# Fitting a minibinder to a replicative DNA helicase

The site on this *Thalassobacillus* replicative DNA helicase poses a problem of mixed chemistry. Leucine, valine and alanine offer nonpolar surface, but they sit among polar side chains, an aspartate and stretches of exposed backbone. A binder has to cover the nonpolar parts without stranding polar groups that would otherwise bond to water.

Target sequence: MILNEEAEQAVLGAILLDDAVMEKSKLKGEYFHLQRHQKIFAAIAKVHQLGEPVTLVTVTTELGKDIDAVGGVGYLSQLAASIPTLETFEHQQRLVLEALRYRKQ

Starting binder: DDEEEERRERRAEYYIALKDMKEFLQSQVEELEEEEDEELLEELEELLEFVEEIEESDEDDDEELPQKLLEKIQKFIKERFRRRQ

All structures and binding effects here are inferred by computation, not observed in experiments.

The 85-residue binder meets the target mainly through helices 1 and 3. Each trial applies two swaps to the baseline, the best design so far. Target residues are labelled as such, and all others belong to the binder.

## Trial 1: Gln67→Asn and Glu71→Asp

Shortening these helix 3 side chains leaves predicted binding about the same. Both originally rest against target Val57. Asn67 still does, while Asp71 only grazes it, suggesting that close contact from position 71 is dispensable. The starting design remains the baseline.

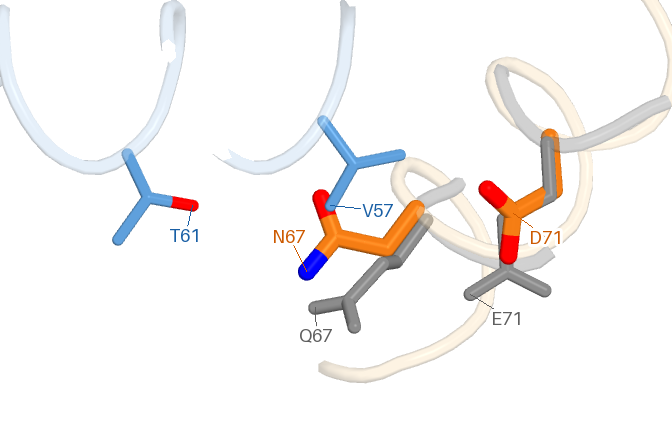
Gln67→Asn and Glu71→Asp near target Val57 and Thr61, with old side chains in gray, new ones in orange and target residues in blue. These views use one predicted model apiece and draw its polar contacts as dashes; the discussion ignores those that don't recur across predictions.

## Trial 2: Ile16→Arg and Asp20→Gln

With these helix 1 swaps, the modelled interface improves. Ile16 has no stable target contact, whereas the long, positive Arg16 lies against target Asp68 and forms a salt bridge. Gln20 keeps Asp20's hydrogen bond to the backbone of target Val73 and adds close contact with target Gly72 and Val73.

Elsewhere, Met21 leaves target Val73 and Phe81 leaves target Ile83. Charge pairing and the longer, neutral amide could each contribute to the gain. Both swaps enter the baseline.

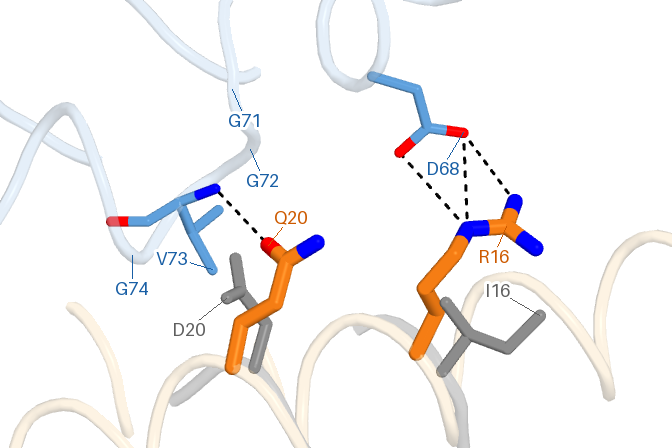
Ile16→Arg and Asp20→Gln beside target Asp68, Gly71, Gly72, Val73 and Gly74.

## Trial 3: Leu47→Phe and Phe81→Tyr

This design is a better predicted binder. Phe81, on helix 3, touches target Leu17, Pro84, Thr85 and Leu86. Tyr81 gives up the proline contact, keeps the rest and hydrogen-bonds to the backbone of target Leu86. A ring bearing a hydroxyl plausibly suits this mix of nonpolar side chains and exposed backbone.

Position 47, on helix 2, has no steady target contact before or after, though an effect through the fold remains possible. Both swaps are carried forward.

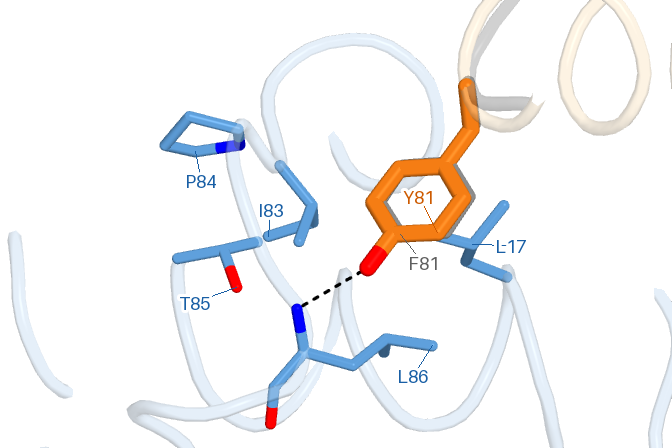
Phe81→Tyr among target Leu17, Ile83, Pro84, Thr85 and Leu86.

## Trial 4: Arg84→Glu and Gln85→Asp

Making the binder's C-terminal end acidic is predicted to destabilize the complex severely. In the baseline, Arg84 brushes target Ala81, Ile83 and Pro84, and Gln85 hydrogen-bonds to the backbone of that proline. The variant has no reliably placed binding mode, so its contacts cannot be read. Carboxylates may be poor partners for backbone carbonyls here, and negative charge also disfavors a helix's C-terminus. Neither swap is kept.

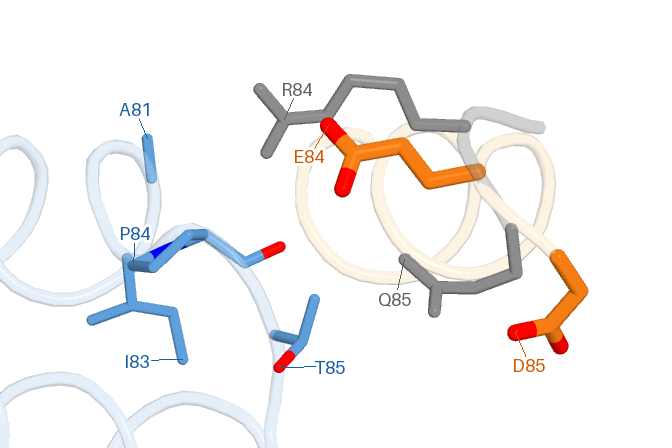
Arg84→Glu and Gln85→Asp with target Ala81, Ile83, Pro84 and Thr85.

## Trial 5: Ala17→Gln and Arg80→Lys

The modelled interface neither improves nor deteriorates appreciably. On helix 1, Gln17 settles against target Val73, which alanine hardly reaches. On helix 3, Lys80 hydrogen-bonds to the backbone of target Ala81, where arginine has no lasting contact. The new interactions may only repay the cost of ordering flexible side chains. The baseline stands.

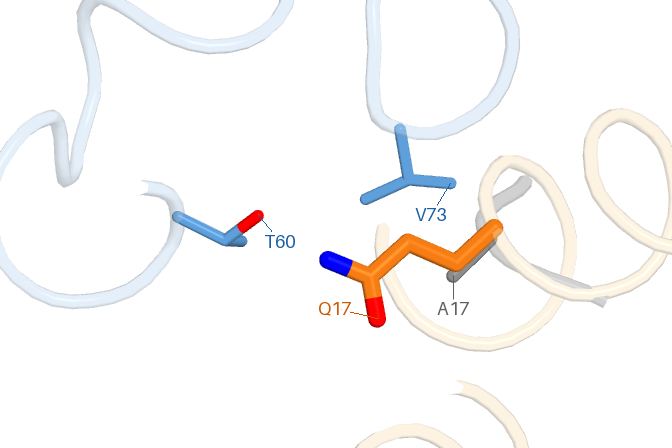
Ala17→Gln near target Thr60 and Val73.

## Trial 6: Ala17→Gln and Glu49→Gln

Predicted binding is essentially unchanged by this pair. Gln17 again extends to target Val73, while position 49 on helix 2 loses its charge and stays clear of the target. With a different companion, the added valine contact still brings no evident benefit, and the baseline is retained.

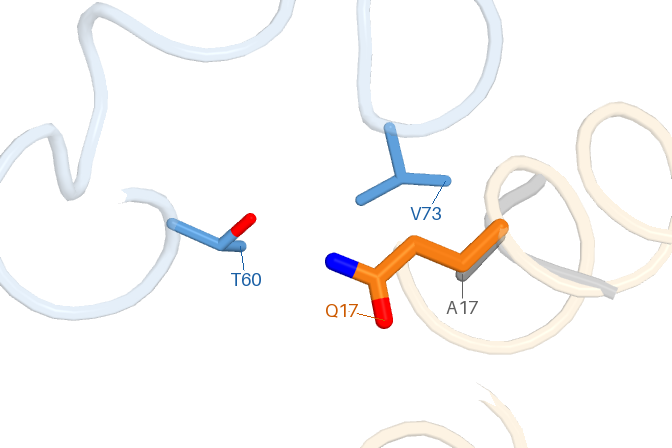
Ala17→Gln alongside target Thr60 and Val73.

## Trial 7: Ala17→Gln and Asp60→Glu

These swaps are expected neither to help nor to hurt much. Gln17 meets target Val73 as before, and loop position 60 does not engage the target with either acid. Glu13 now lies near the like-charged target Asp68, with no clear net penalty. Position 17 appears to accommodate glutamine without needing it. Neither swap is adopted.

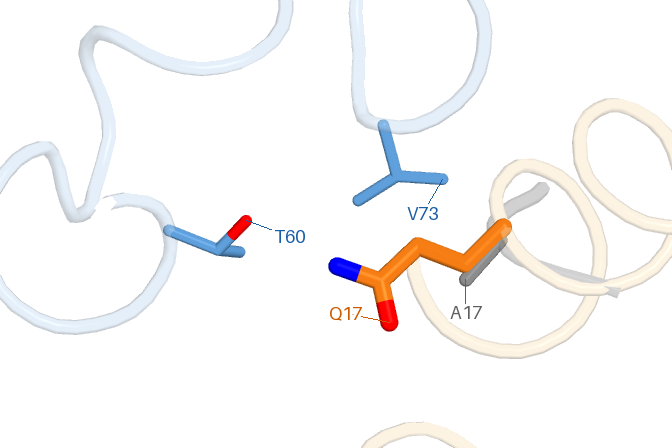
Ala17→Gln with target Thr60 and Val73.

## Trial 8: Pro66→Val and Gln67→Asn

The variant is about as good a predicted binder as the baseline. Position 66 on helix 3 makes no steady target contact either way, and Asn67 preserves glutamine's contact with target Val57. Leu70 gains target Thr60, while Glu71 leaves target Val57 and Arg16 fits less closely against target Asp68. These shifts may offset one another, and the baseline stays.

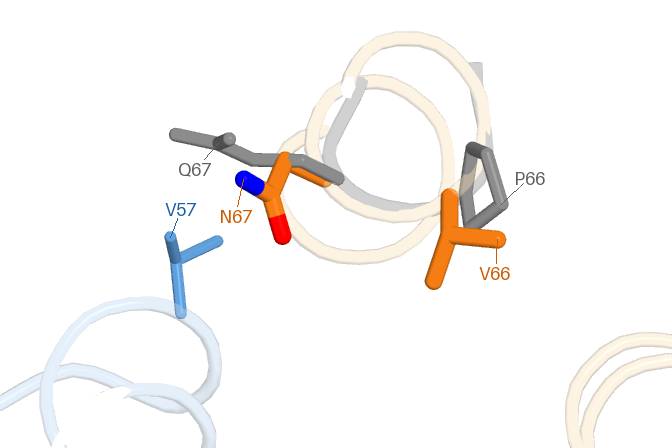
Pro66→Val and Gln67→Asn near target Val57.

## Trial 9: Phe24→Leu and Leu70→Gly

The modelled interface deteriorates sharply. In the baseline, Phe24 on helix 1 covers target Ser77, Gln78 and Ala81, while Leu70 on helix 3 nestles among target Leu56, Val57 and Val73. Leu24 instead meets target Val73 and Gly74, and Gly70 scarcely reaches target Val57.

The binder shifts position, bringing Tyr14, Ala17 and Met21 onto the target but breaking the Arg16 salt bridge. Lost nonpolar bulk is a likely cause, and glycine may also weaken the helix. Both swaps are dropped.

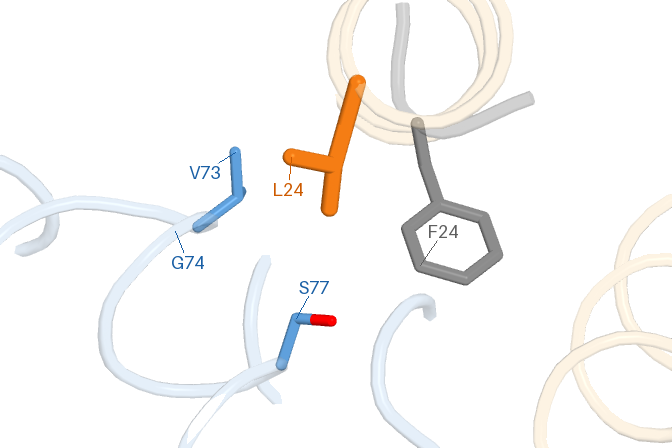
Phe24→Leu near target Val73, Gly74 and Ser77, with the old binder overlaid on the new pose.

## Trial 10: Arg16→Tyr and Tyr81→Lys

Together these swaps are predicted to diminish binding greatly. Tyr16 still touches target Asp68 but cannot form a salt bridge. Lys81 keeps contact with target Leu17 and hydrogen-bonds to the backbone of target Ala81 and Ile83, yet abandons target Thr85 and Leu86. Those bonds may be a poor substitute for the ring's coverage, although position 16 could share the blame. The baseline holds.

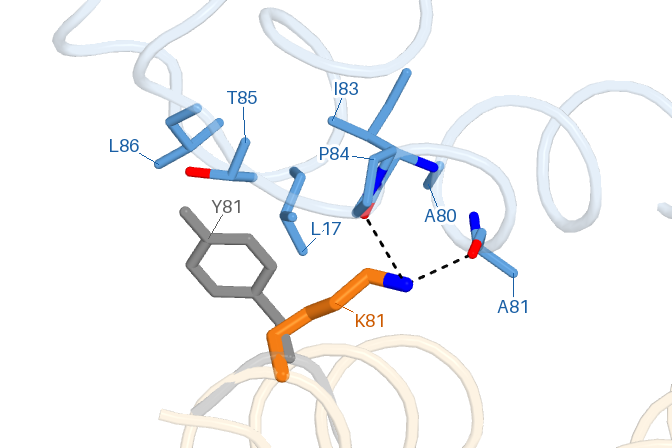
Tyr81→Lys among target Leu17, Ala81 and the loop from Ile83 to Leu86.

## Trial 11: Phe24→Met and Arg84→Tyr

The result is a much poorer predicted binder. Met24 retains target Gln78 but loses target Ser77 and Ala81, and Tyr84 lacks even arginine's light contacts. Gln20 also loses its contact with target Gly72 and its bond to the backbone of target Val73, though Met21 and Leu70 gain contacts. A flexible chain may support helix 1 less well than a broad ring, but the swaps are not separated here. Neither is kept.

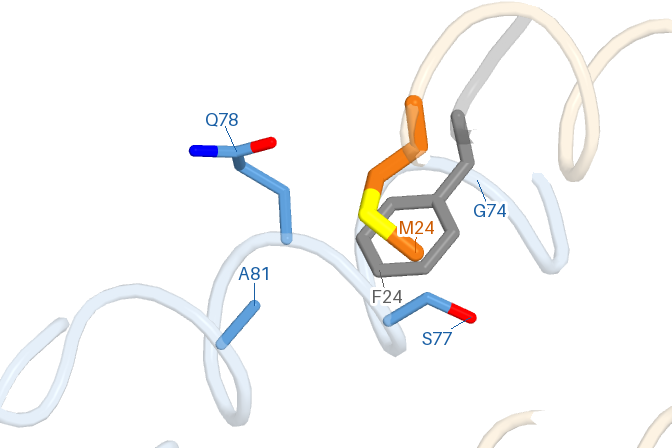
Phe24→Met facing target Gly74, Ser77, Gln78 and Ala81.

## Trial 12: Ile77→Thr and Lys78→Tyr

This helix 3 pair is expected to hurt binding badly. Ile77 spans target Ser77, Ala80 and Ala81, whereas the smaller, polar Thr77 reaches only the last. Tyr78 touches target Leu17 just as lysine does. Leu70 trades target Leu56 for Thr60, and Gln20 loses a bond to the backbone of target Gly74. Poorer coverage of the target's alanines is a plausible explanation, without clearing the tyrosine. The baseline is unchanged.

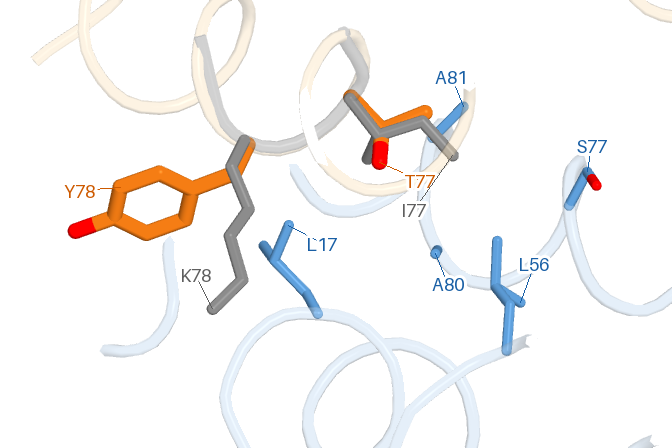
Ile77→Thr and Lys78→Tyr near target Leu17, Leu56, Ser77, Ala80 and Ala81.

## Trial 13: Arg16→Lys and Glu71→Gly

Modelled binding holds roughly level. Lys16 preserves the salt bridge to target Asp68 without arginine's snug fit. Gly71 only skims target Val57, Gln67 leaves that valine, and Leu70 gains target Thr60. Even removing the side chain at position 71 seems tolerable. The baseline continues.

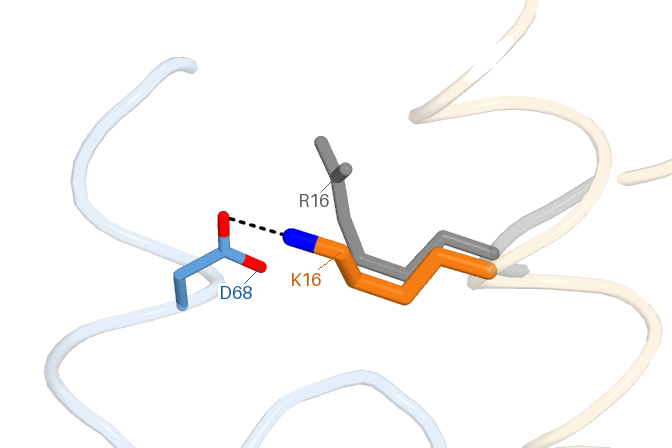
Arg16→Lys beside target Asp68.

## Trial 14: Arg16→Glu and Gln28→Glu

Adding these acids to helix 1 is predicted to destabilize the complex. Glu16 loses contact with target Asp68, consistent with repulsion replacing attraction. Gln28 lightly touches target Gln78 and Ala81, and Glu28 only the alanine. Gln74 also loses its contact with target Thr55. The charge reversal is the likelier cause, though it is not isolated. Both swaps are set aside.

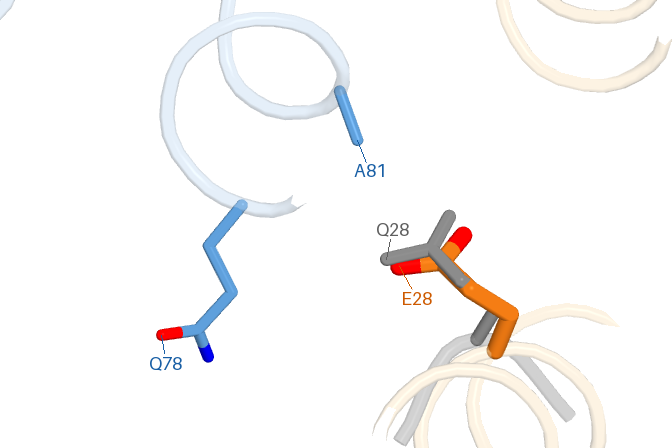
Gln28→Glu near target Gln78 and Ala81.

## Trial 15: Phe24→Met and Glu71→Tyr

Here the modelled interface deteriorates. Met24 keeps only target Ser77 from phenylalanine's footprint, and Tyr71, despite its size, just grazes target Val57. Gln67 leaves that valine, and Gln74 loses its hydrogen bond to the backbone of target Leu16. The result again suggests a preference for the ring at position 24, though tyrosine may add its own penalty. The baseline stays.

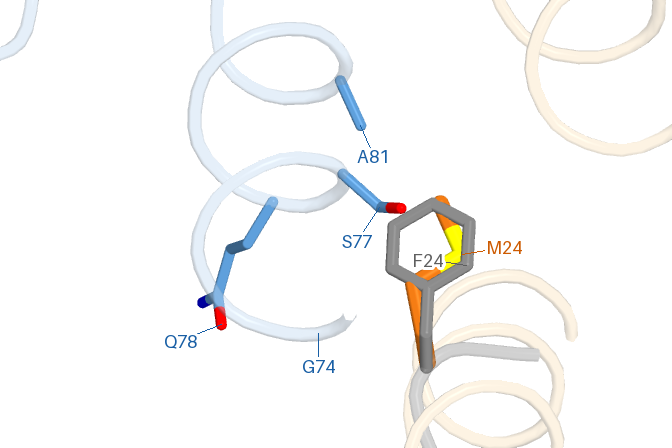
Phe24→Met against target Gly74, Ser77, Gln78 and Ala81.

## Trial 16: Glu56→Asp and Glu71→Asp

Shortening these acids makes little difference to predicted binding. Position 56 on helix 2 remains off the interface, Asp71 draws back from target Val57, and Arg16 sits less closely against target Asp68. As in trial 1, aspartate appears acceptable at position 71. Neither swap is carried forward.

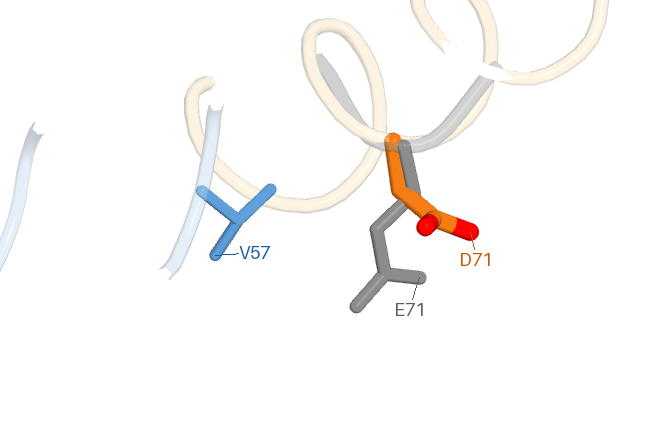
Glu71→Asp beside target Val57.

## Trial 17: Leu69→Ala and Glu71→Asp

This combination is a poorer predicted binder. Asp71 again makes only glancing contact with target Val57, and neither residue at position 69 steadily touches the target, so the contacts do not explain the decline. Because Asp71 is tolerated in other pairings, suspicion falls on Leu69→Ala, which may weaken the support for helix 3 within the binder. The baseline stands.

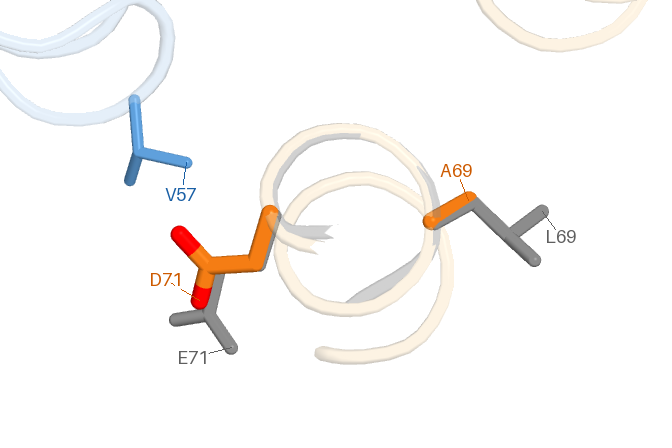
Leu69→Ala and Glu71→Asp near target Val57.

## Trial 18: Leu70→Ile and Glu71→Lys

A large drop in binding is predicted for this pair. Ile70 touches target Thr55 and Val57 but loses target Leu56 and Val73, while Lys71 has no stable contact. The binder moves, placing Tyr14 on target Val57 and Ala17 on target Thr60 and Thr61, and the Arg16 salt bridge breaks. Isoleucine branches closer to the backbone than leucine and may fit this patch poorly, though the charge reversal could also matter. Neither swap is retained.

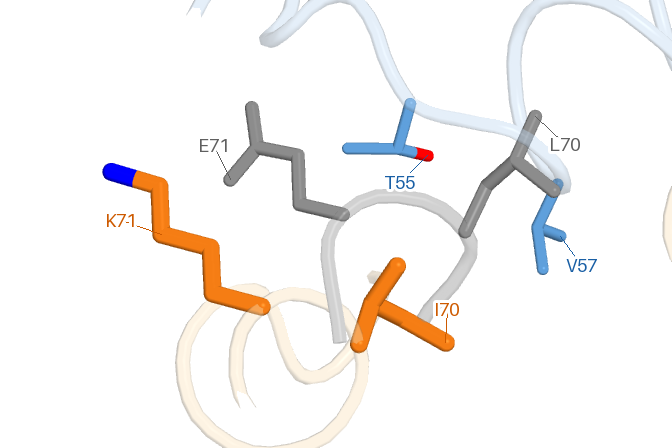
Leu70→Ile and Glu71→Lys near target Thr55 and Val57, with the old binder overlaid on the new pose.

## Trial 19: Arg16→Met and Gln67→His

Predicted binding stays about where it was. Met16 only brushes target Asp68, and His67 maintains glutamine's contact with target Val57. Glu13 forms a new salt bridge with target Lys65, perhaps compensating for the one lost. A positive charge at position 16 therefore seems not to be essential. The baseline is kept.

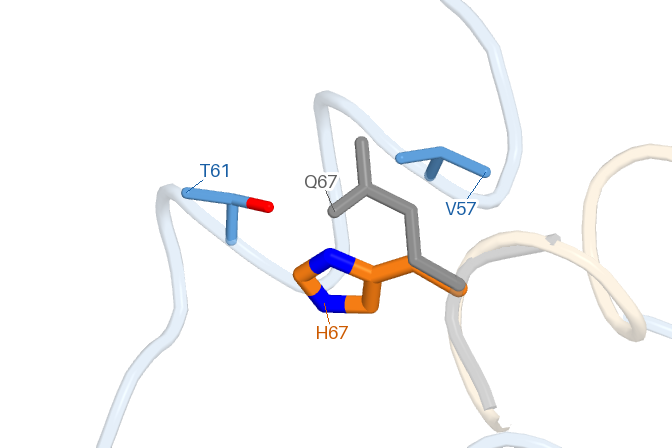
Gln67→His near target Val57 and Thr61.

## The final design

The best design comes from trial 3 and carries Ile16→Arg, Asp20→Gln, Leu47→Phe and Phe81→Tyr. It is a better predicted binder than the starting design, with a confidently modelled interface.

Final binder: DDEEEERRERRAEYYRALKQMKEFLQSQVEELEEEEDEELLEELEEFLEFVEEIEESDEDDDEELPQKLLEKIQKFIKERYRRRQ

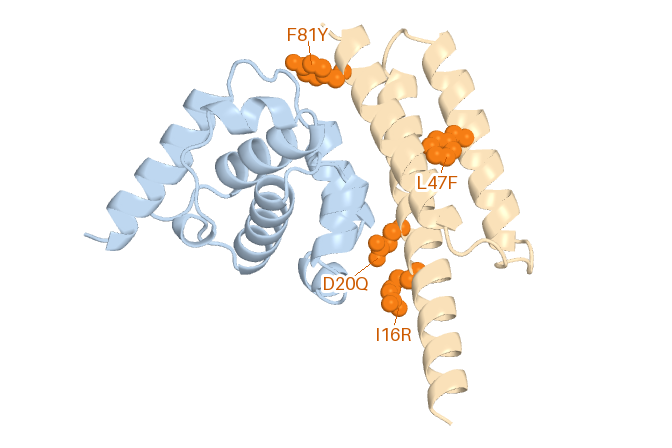
The final complex, with the target in pale blue, the binder in pale orange and side chains that differ from the start as orange spheres.

## What this target wants

The predictions favor a well-fitted nonpolar center: leucine at binder position 70 against target Leu56, Val57 and Val73, with phenylalanine at 24 and isoleucine at 77 covering the target helix around Ser77 and Ala81. Tyrosine at 81 combines ring contact with a hydrogen bond to the target's backbone. Each of these preferences is inferred from paired swaps.

Around that center, the modelled interface uses glutamines at 20, 74 and 85 to bond to target backbone, although position 74 is never varied. Arginine or lysine at 16 pairs with target Asp68, and methionine is tolerated alongside His67. Position 67 accepts several polar residues, and 71 accepts glutamate, aspartate or glycine.

The predictions argue against shrinking or reshaping the central side chains, replacing the ring at 81 with lysine, placing acids at 16 or at 84 and 85, and trimming Leu69 merely because it does not touch the target.